On this virion structural protein from Caudoviricetes, the nanobody covers a largely hydrophobic surface: a strand, the helices beside it and a C-terminal loop that ends in glutamate.

Target sequence: MKYVMFKKVHKELTQYVPIVFPNIIVHADMAKAMLAGPLAGFVVHSAGEVSPLDMKPHGESSTLNVKADLPDDERRLLMNDYGAMYE

Starting nanobody: EVQLVESGGGVVQPGRSLRLSCAASGFTFSDYAMHWVRQAPGKGLEWIGNILTSGRTRYNPSLKSLVTISRDDSTNTLYLQMNSLRAEDTAIYYCARNLFPFVYFYTSGGLGSWGKGTLVTVSS

Folding the sequences together gives this model.
Amino acid sequence: MKYVMFKKVHKELTQYVPIVFPNIIVHADMAKAMLAGPLAGFVVHSAGEVSPLDMKPHGESSTLNVKADLPDDERRLLMNDYGAMYE
Amino acid sequence: EVQLVESGGGVVQPGRSLRLSCAASGFTFSDYAMHWVRQAPGKGLEWIGNILTSGRTRYNPSLKSLVTISRDDSTNTLYLQMNSLRAEDTAIYYCARNLFPFVYFYTSGGLGSWGKGTLVTVSS
Repeated sequence: MKYVMFKKVHKELTQYVPIVFPNIIVHADMAKAMLAGPLAGFVVHSAGEVSPLDMKPHGESSTLNVKADLPDDERRLLMNDYGAMYE
Repeated sequence: EVQLVESGGGVVQPGRSLRLSCAASGFTFSDYAMHWVRQAPGKGLEWIGNILTSGRTRYNPSLKSLVTISRDDSTNTLYLQMNSLRAEDTAIYYCARNLFPFVYFYTSGGLGSWGKGTLVTVSS
């Protein structure tokens, strides 16, 4: 599977939102769809691949020109995060 | 194991309505926000909307007048109602589950599990 990690900075706090998706979808296409939709106001932080067995991130996205932010993305993919309080 | 299976796709005439279903299994459906996403040939990916565990919905503004998302927690089923279909609505339609359970705000929680999609072709 692939992932894109989005972030939004709130004064001194940074909110992270992971989007995990099938390999048949291109990283840049997913990022465009999410930034035009539910994640308006976010930016791409990192991207790569995840193992479906353990959700461990690795690698990079050539279409977004970013790589996995290790080890921090591993923690972010495992956390039950309520950081986006709503709009 | 988490499974999402879309159905209800096929060839339809312009101006007709169509309801897609997404059958969920392998997780507690009522605990998760659910999404619809589509990909048209040559146009890339488009987020359609979501529905929270409360039943509250949010839609892509460009599609808001054309679609309705609903859920039935007793049958573990997500629905997409589409009206007044046009040729540009031809796409593979995917349902997706939030990555984390108990996300009460539609702007959080991410996406984690996806169906294989169902093809909708709008052609006269």

Residues are numbered sequentially along each chain, without an antibody scheme. Each candidate edits the best design so far, called the template. All structures are predicted, and the outcomes are computed from their interfaces rather than measured.

## Candidate 1

What does Gly112Ser do to a CDR3 glycine that grazes target Met1 and Val20? The candidate ranks far worse, and the nanobody cannot be placed reliably. The loop may need glycine's small size or backbone freedom here.

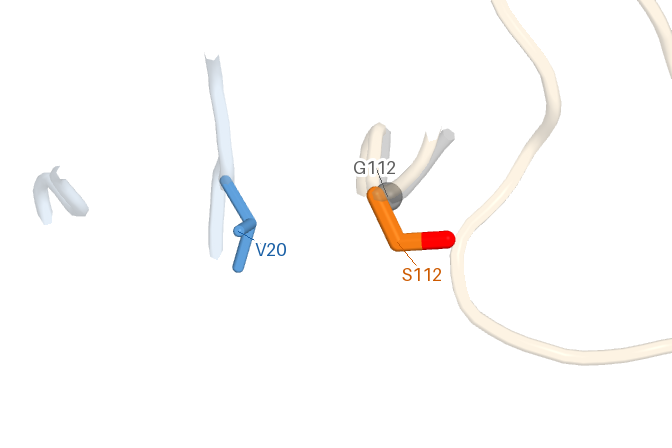
Gly112Ser beside target Val20, with the old side chain gray, the new one orange and target residues blue. In every panel, a dashed line is a polar contact in that particular model; the description keeps to bonds found in a majority of the models.

## Candidate 2

How does Phe102Gly/Ser108Ile fare, given that the old residues only brush target Tyr82 and Gln15, respectively? It ranks far better and becomes the template.

Gly102 makes no lasting contact, while Ile108 lies against target Ile19 and Met34 and forms a backbone hydrogen bond with Val20. Covering that hydrophobic patch plausibly helps, though either edit could contribute.

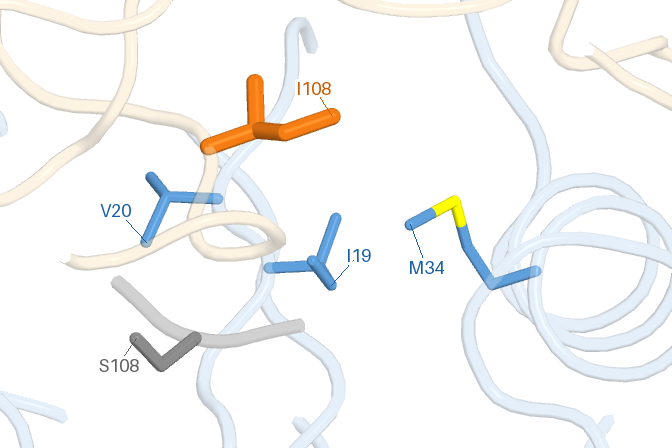
Ser108Ile with target Ile19, Val20 and Met34, the old binder overlaid on the new pose.

## Candidate 3

Binder Tyr104 has no stable partner, and Gly110 skims target Met1, Val20 and Met55. What follows from Tyr104Phe/Gly110Ala? Predicted binding is greatly impaired.

Phe104 meets target Tyr82, but Ala110 holds no contact and binder Phe100 loses target Leu77. Together, these small edits may disturb how CDR3 sits.

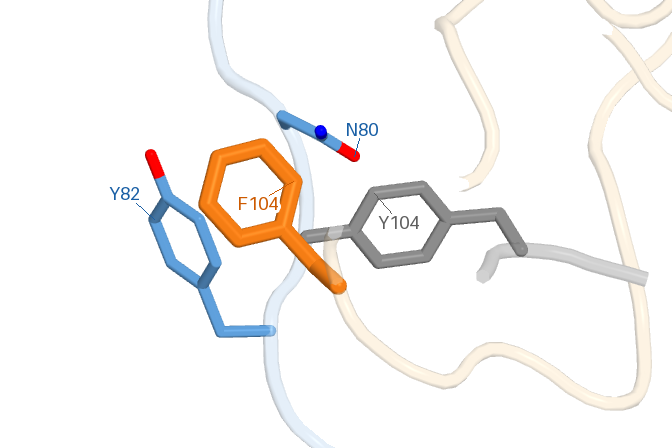
Tyr104Phe with target Asn80 and Tyr82, the old binder overlaid on the new pose.

## Candidate 4

What about Gly109Glu/Leu111Trp, where the glycine lightly touches target Val20 and the leucine rests on target Pro52? The pair ranks far worse, with no dependable binding arrangement. A charge near a hydrophobic strand or an oversized ring could be responsible.

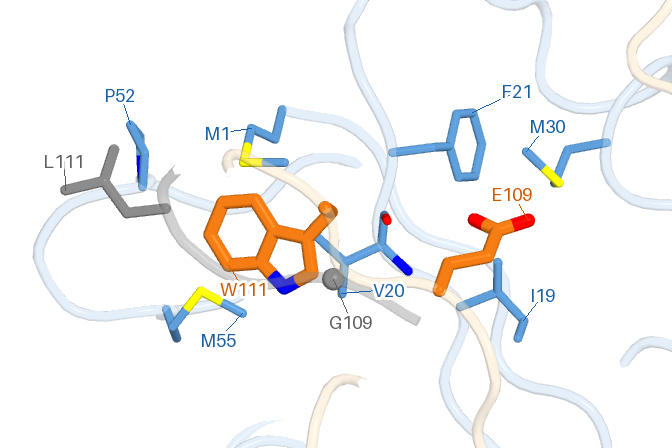
Gly109Glu/Leu111Trp overlaid on the earlier pose, with target Ile19, Val20, Pro52 and Met55.

## Candidate 5

Tyr104Arg/Gly109Phe replaces the unengaged tyrosine and the glycine that grazes target Val20. How does it compare? It ranks better, and both edits carry forward.

The pose shifts. Phe109 nestles among target Val17, Ile19, Pro38, Leu39 and Met85, with a backbone hydrogen bond to Gly83, while Arg104 just reaches target Glu87. In CDR2, Leu52 gains target Met85 and Glu87, and the Thr53 backbone bonds to Glu87. Binder Ile108 gives up target Ile19 and Val20. Filling the hydrophobic pocket probably outweighs such losses, although neither edit is tested alone.

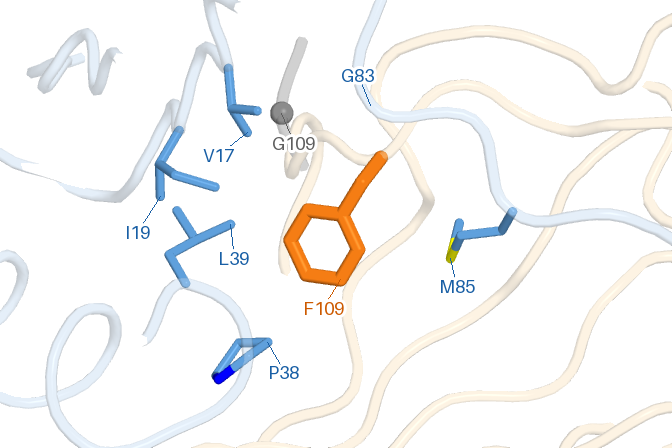
Gly109Phe among target Val17, Ile19, Pro38, Leu39 and Met85, the old binder overlaid on the new pose.

## Candidate 6

With Tyr106 against target Ala84 and Tyr86, and Phe109 in its pocket, what does Tyr106Leu/Phe109Trp do? It is predicted to impair binding.

Leu106 keeps only target Tyr86, and Trp109 loses target Leu39 and the bond to Gly83. Leucine may cover too little surface, and tryptophan may fit the pocket awkwardly.

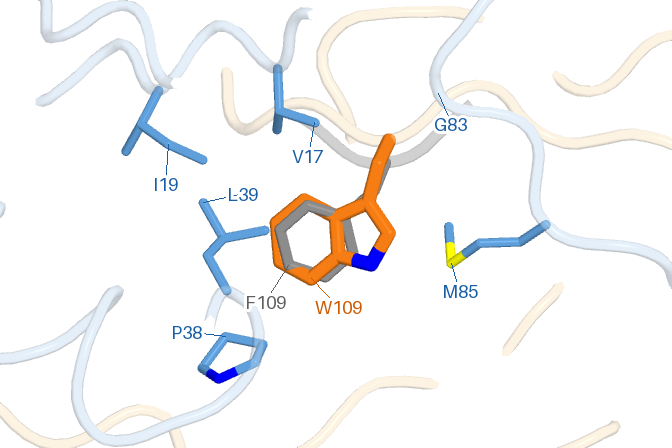
Phe109Trp with target Val17, Ile19, Pro38, Leu39, Gly83 and Met85.

## Candidate 7

Binder Thr107 pairs backbones with target Met85 and hydrogen-bonds to Glu87. What happens when Thr107Phe/Phe109Gly changes both it and the pocket residue? The design ranks worse.

In a shifted pose, Phe107 only brushes target Pro38 and Tyr86, Gly109 has no steady partner, and CDR2 loses contacts with the target's tail. A ring at 107 apparently cannot replace what is removed.

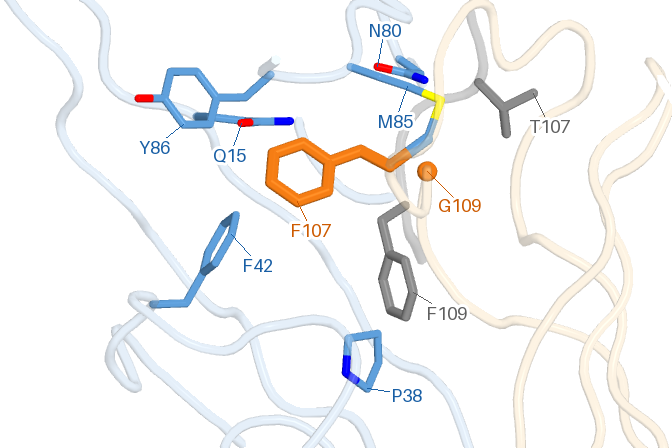
Thr107Phe/Phe109Gly with target Pro38, Met85 and Tyr86, the old binder overlaid on the new pose.

## Candidate 8

Where does Phe109Trp/Gly112Arg land, editing the pocket ring and the glycine near target Met1 and Val20? It ranks far worse than the template.

Arg112 reaches target Met55, but Trp109 loses target Ile19, Met85 and the Gly83 bond, and binder Thr53 lets go of Glu87. The drop exceeds that of the earlier Trp109 candidate, suggesting an added cost from replacing Gly112.

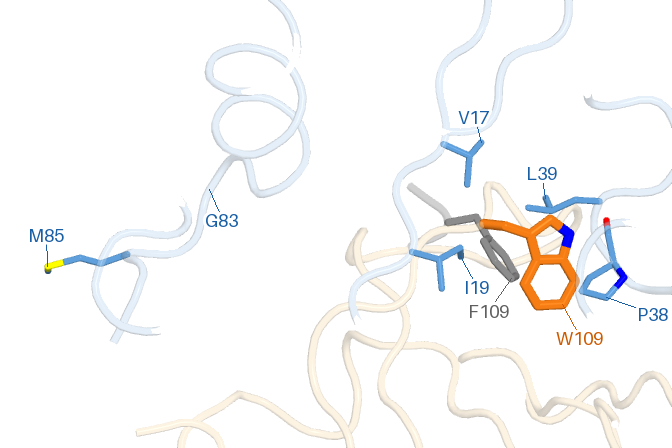
Phe109Trp amid target Val17, Ile19, Pro38, Leu39, Gly83 and Met85.

## Candidate 9

Binder Thr53 hydrogen-bonds to target Glu87, while Phe100 touches target Pro18, Leu77, Leu78 and Met79. What comes of Thr53Asn/Phe100Leu? The edits are predicted to impair binding severely.

Asn53 has no consistent contact, its neighbors Leu52 and Ser54 lose interactions with Glu87, and Leu100 lies only against target Asn80. Two parts of the interface seem to loosen at once.

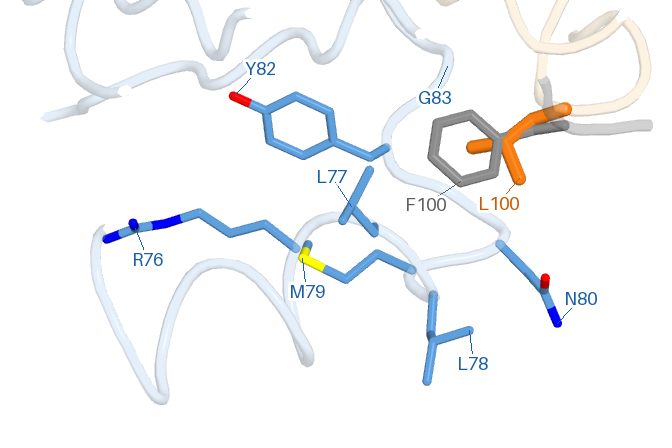
Phe100Leu with target Leu77, Leu78, Met79 and Asn80.

## Candidate 10

How does Ser54Thr/Phe109Leu affect a serine bonded to target Glu87 and the ring in the pocket? The result ranks far worse.

Thr54 disengages, other CDR2 contacts go with it, and Leu109 merely skims target Val17, Pro18 and Tyr82. Hydrophobicity alone may be insufficient at 109, though threonine's extra methyl could also upset CDR2.

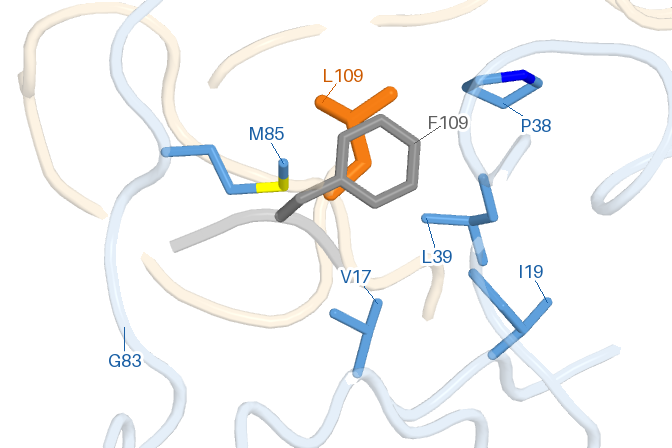
Phe109Leu with target Val17, Ile19, Pro38, Leu39 and Met85.

## Candidate 11

Binder Gly110 grazes target Pro18 and Ile19, while Leu111 makes backbone hydrogen bonds with Pro18 and Val20 and contacts Ile19 and Met34. What does Gly110Ala/Leu111Trp bring? It ranks far worse, and no reliable pose emerges. Both candidates carrying Trp111 share this fate, hinting that the ring is too bulky beside the target strand.

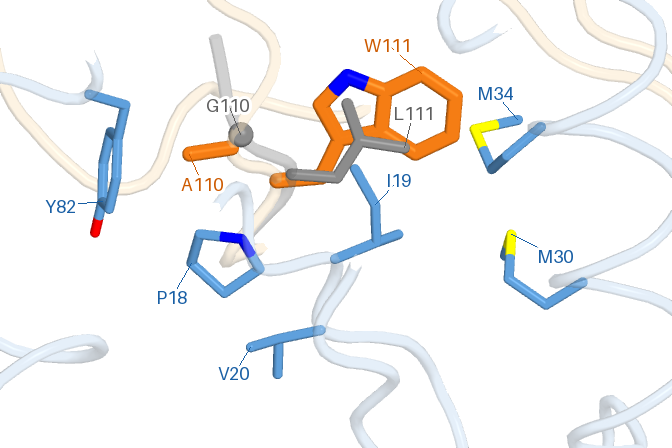
Gly110Ala/Leu111Trp with target Pro18, Ile19, Val20 and Met34.

## Candidate 12

What is the effect of Leu99Pro, at a leucine resting on target Pro18? Modelled binding is sharply impaired, leaving the nanobody's placement uncertain. Proline restricts the backbone and lacks an amide hydrogen, so it may distort the base of CDR3.

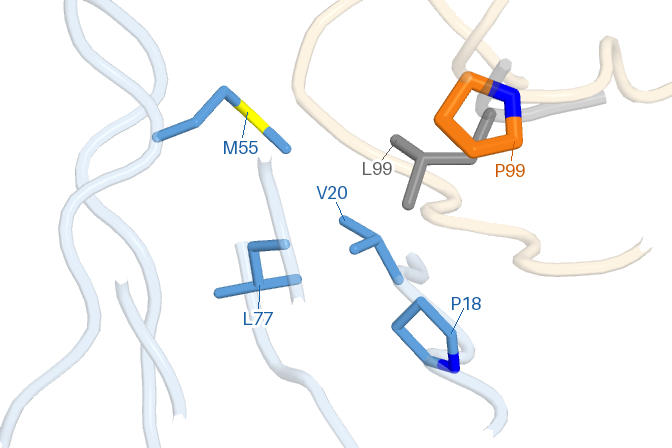
Leu99Pro overlaid on the earlier pose, with target Pro18, Val20, Met55 and Leu77.

## Candidate 13

Binder Ile108 now sits against target Asn80 and Asp81. How does Ile108Tyr do there? It is predicted to improve binding and joins the template.

Tyr108 lies along target Asn80, Gly83 and Ala84, although binder Arg56 loses a bond to target Tyr86 and Phe100 loses target Leu78. A flat ring with a polar tip may suit this loop better than branched isoleucine.

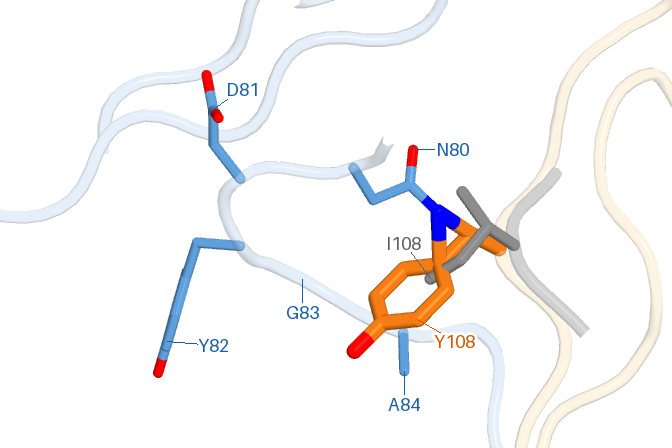
Ile108Tyr beside target Asn80, Asp81, Tyr82, Gly83 and Ala84.

## Candidate 14

What if Gly112Leu puts a hydrophobic side chain on the residue brushing target Met1 and Val20? This ranks far worse.

Leu112 finds no steady partner, the pose moves, and binder Leu99 and Phe100 both lose target Pro18. With polar, charged and hydrophobic replacements all faring poorly, glycine's role is probably to shape the loop.

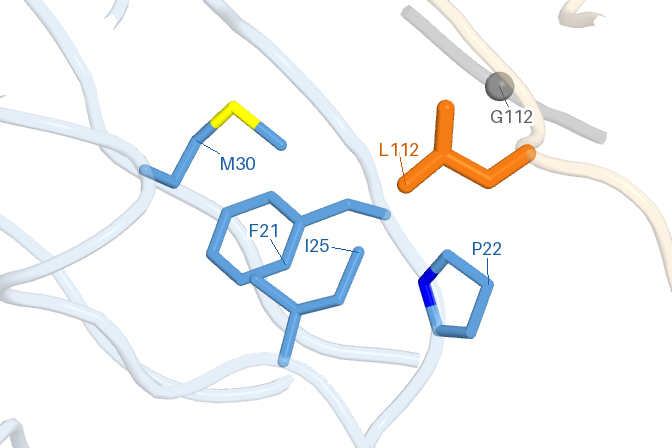
Gly112Leu with target Phe21, Pro22, Ile25 and Met30, the old binder overlaid on the new pose.

## Candidate 15

Binder Tyr108 covers target Asn80, Gly83 and Ala84, and Gly110 skims Val17, Pro18 and Ile19. How does Tyr108Ala/Gly110Ala rank? It comes out about level, so the template stays.

Ala108 keeps only faint contacts, while Ala110 settles on target Pro18. Binder Phe100 regains target Leu78, and Phe109 loses Val17. Gains may offset losses, or both edits may matter little here.

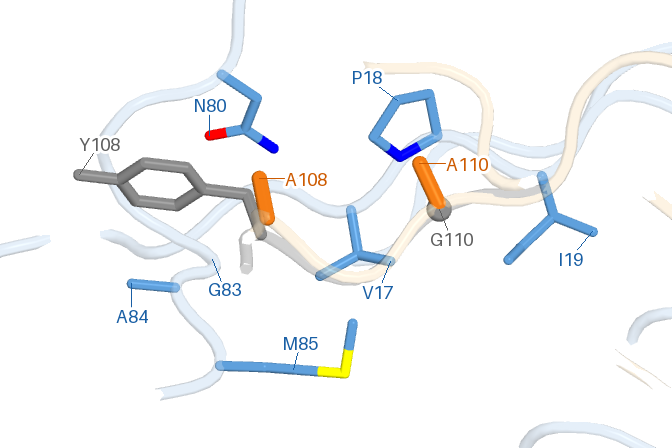
Tyr108Ala/Gly110Ala with target Pro18, Asn80, Gly83 and Ala84.

## Candidate 16

What does Leu99Trp/Tyr108His do, replacing the leucine on target Pro18 and the tyrosine along the Asn80 loop? The candidate ranks worse.

Trp99 adds target Val20, Met55 and Leu77, bonding to the Leu77 backbone. His108 keeps target Asn80 and bonds to the backbone of Tyr16, but drops Gly83 and Ala84. Given these gains, the contacts do not readily explain the result.

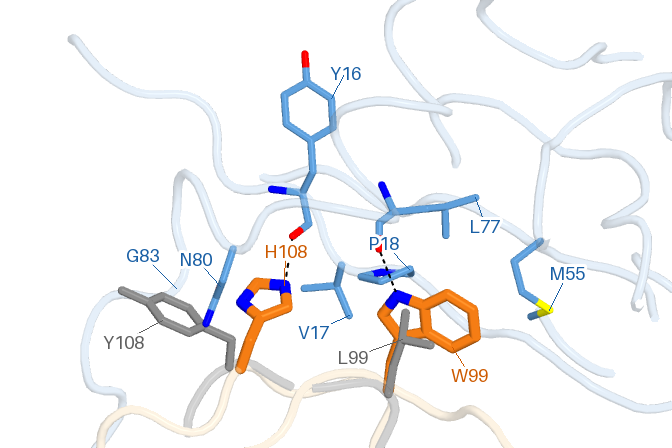
Leu99Trp/Tyr108His with target Tyr16, Pro18, Met55, Leu77 and Asn80.

## Candidate 17

Binder Phe109 spans target Val17, Ile19, Pro38, Leu39 and Met85. What does Phe109Val do alone? It is predicted to impair binding greatly.

Val109 retains only Leu39, and binder Leu52, Phe100 and Tyr108 lose contacts despite gains elsewhere. Valine seems too short for the pocket, and this single edit gives the clearest evidence for the ring's value.

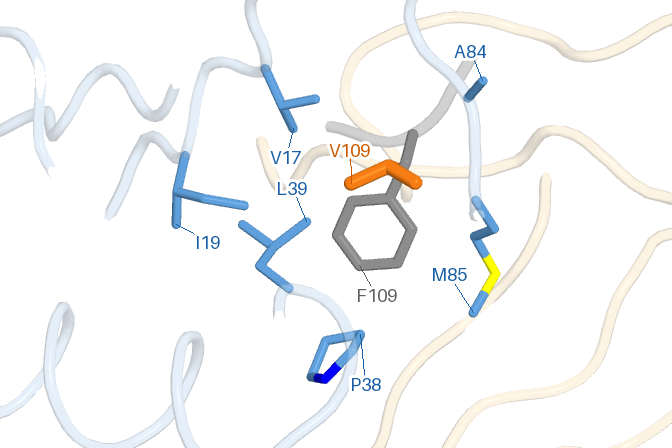
Phe109Val with target Val17, Ile19, Pro38, Leu39 and Met85.

## What this target wants

The best design is candidate 13, which ranks far better than the start and has a confidently predicted interface. Relative to the start, it carries Phe102Gly/Tyr104Arg/Ser108Tyr/Gly109Phe.

Final sequence: EVQLVESGGGVVQPGRSLRLSCAASGFTFSDYAMHWVRQAPGKGLEWIGNILTSGRTRYNPSLKSLVTISRDDSTNTLYLQMNSLRAEDTAIYYCARNLFPGVRFYTYFGLGSWGKGTLVTVSS

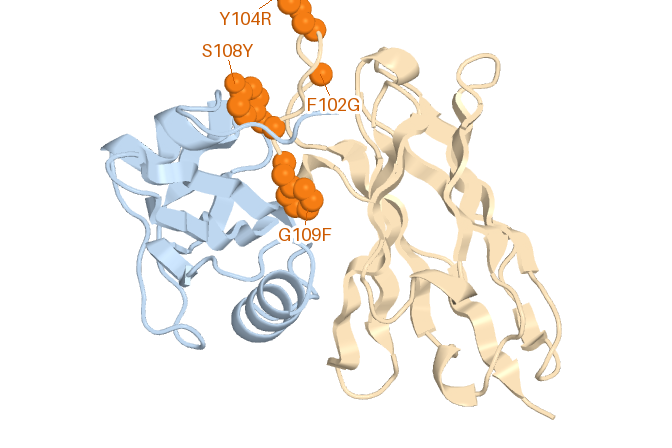
The final complex, with the target pale blue, the binder pale orange and changed side chains as orange spheres.

The predictions favor phenylalanine at binder position 109, filling the pocket of target Val17, Ile19, Pro38, Leu39 and Met85. Leu111 pairs with the target strand, Leu99 and Phe100 cover target Pro18, and the unedited framework residues Leu45, Trp47 and Trp114 supply hydrophobic contacts around the neighboring helix.

Along the target's tail, binder Phe105 and Thr107 make backbone hydrogen bonds, Tyr106 covers Ala84 and Tyr86, and CDR2 meets Glu87. Tyrosine is favored over isoleucine at 108, though alanine ranks similarly when paired with Ala110.

The predictions argue against replacing Gly112, placing proline at 99 or shrinking Phe109. With less certainty, because those edits come in pairs, they also disfavor tryptophan at 109 or 111 and changes to the small hydroxyl-bearing Thr53 and Ser54.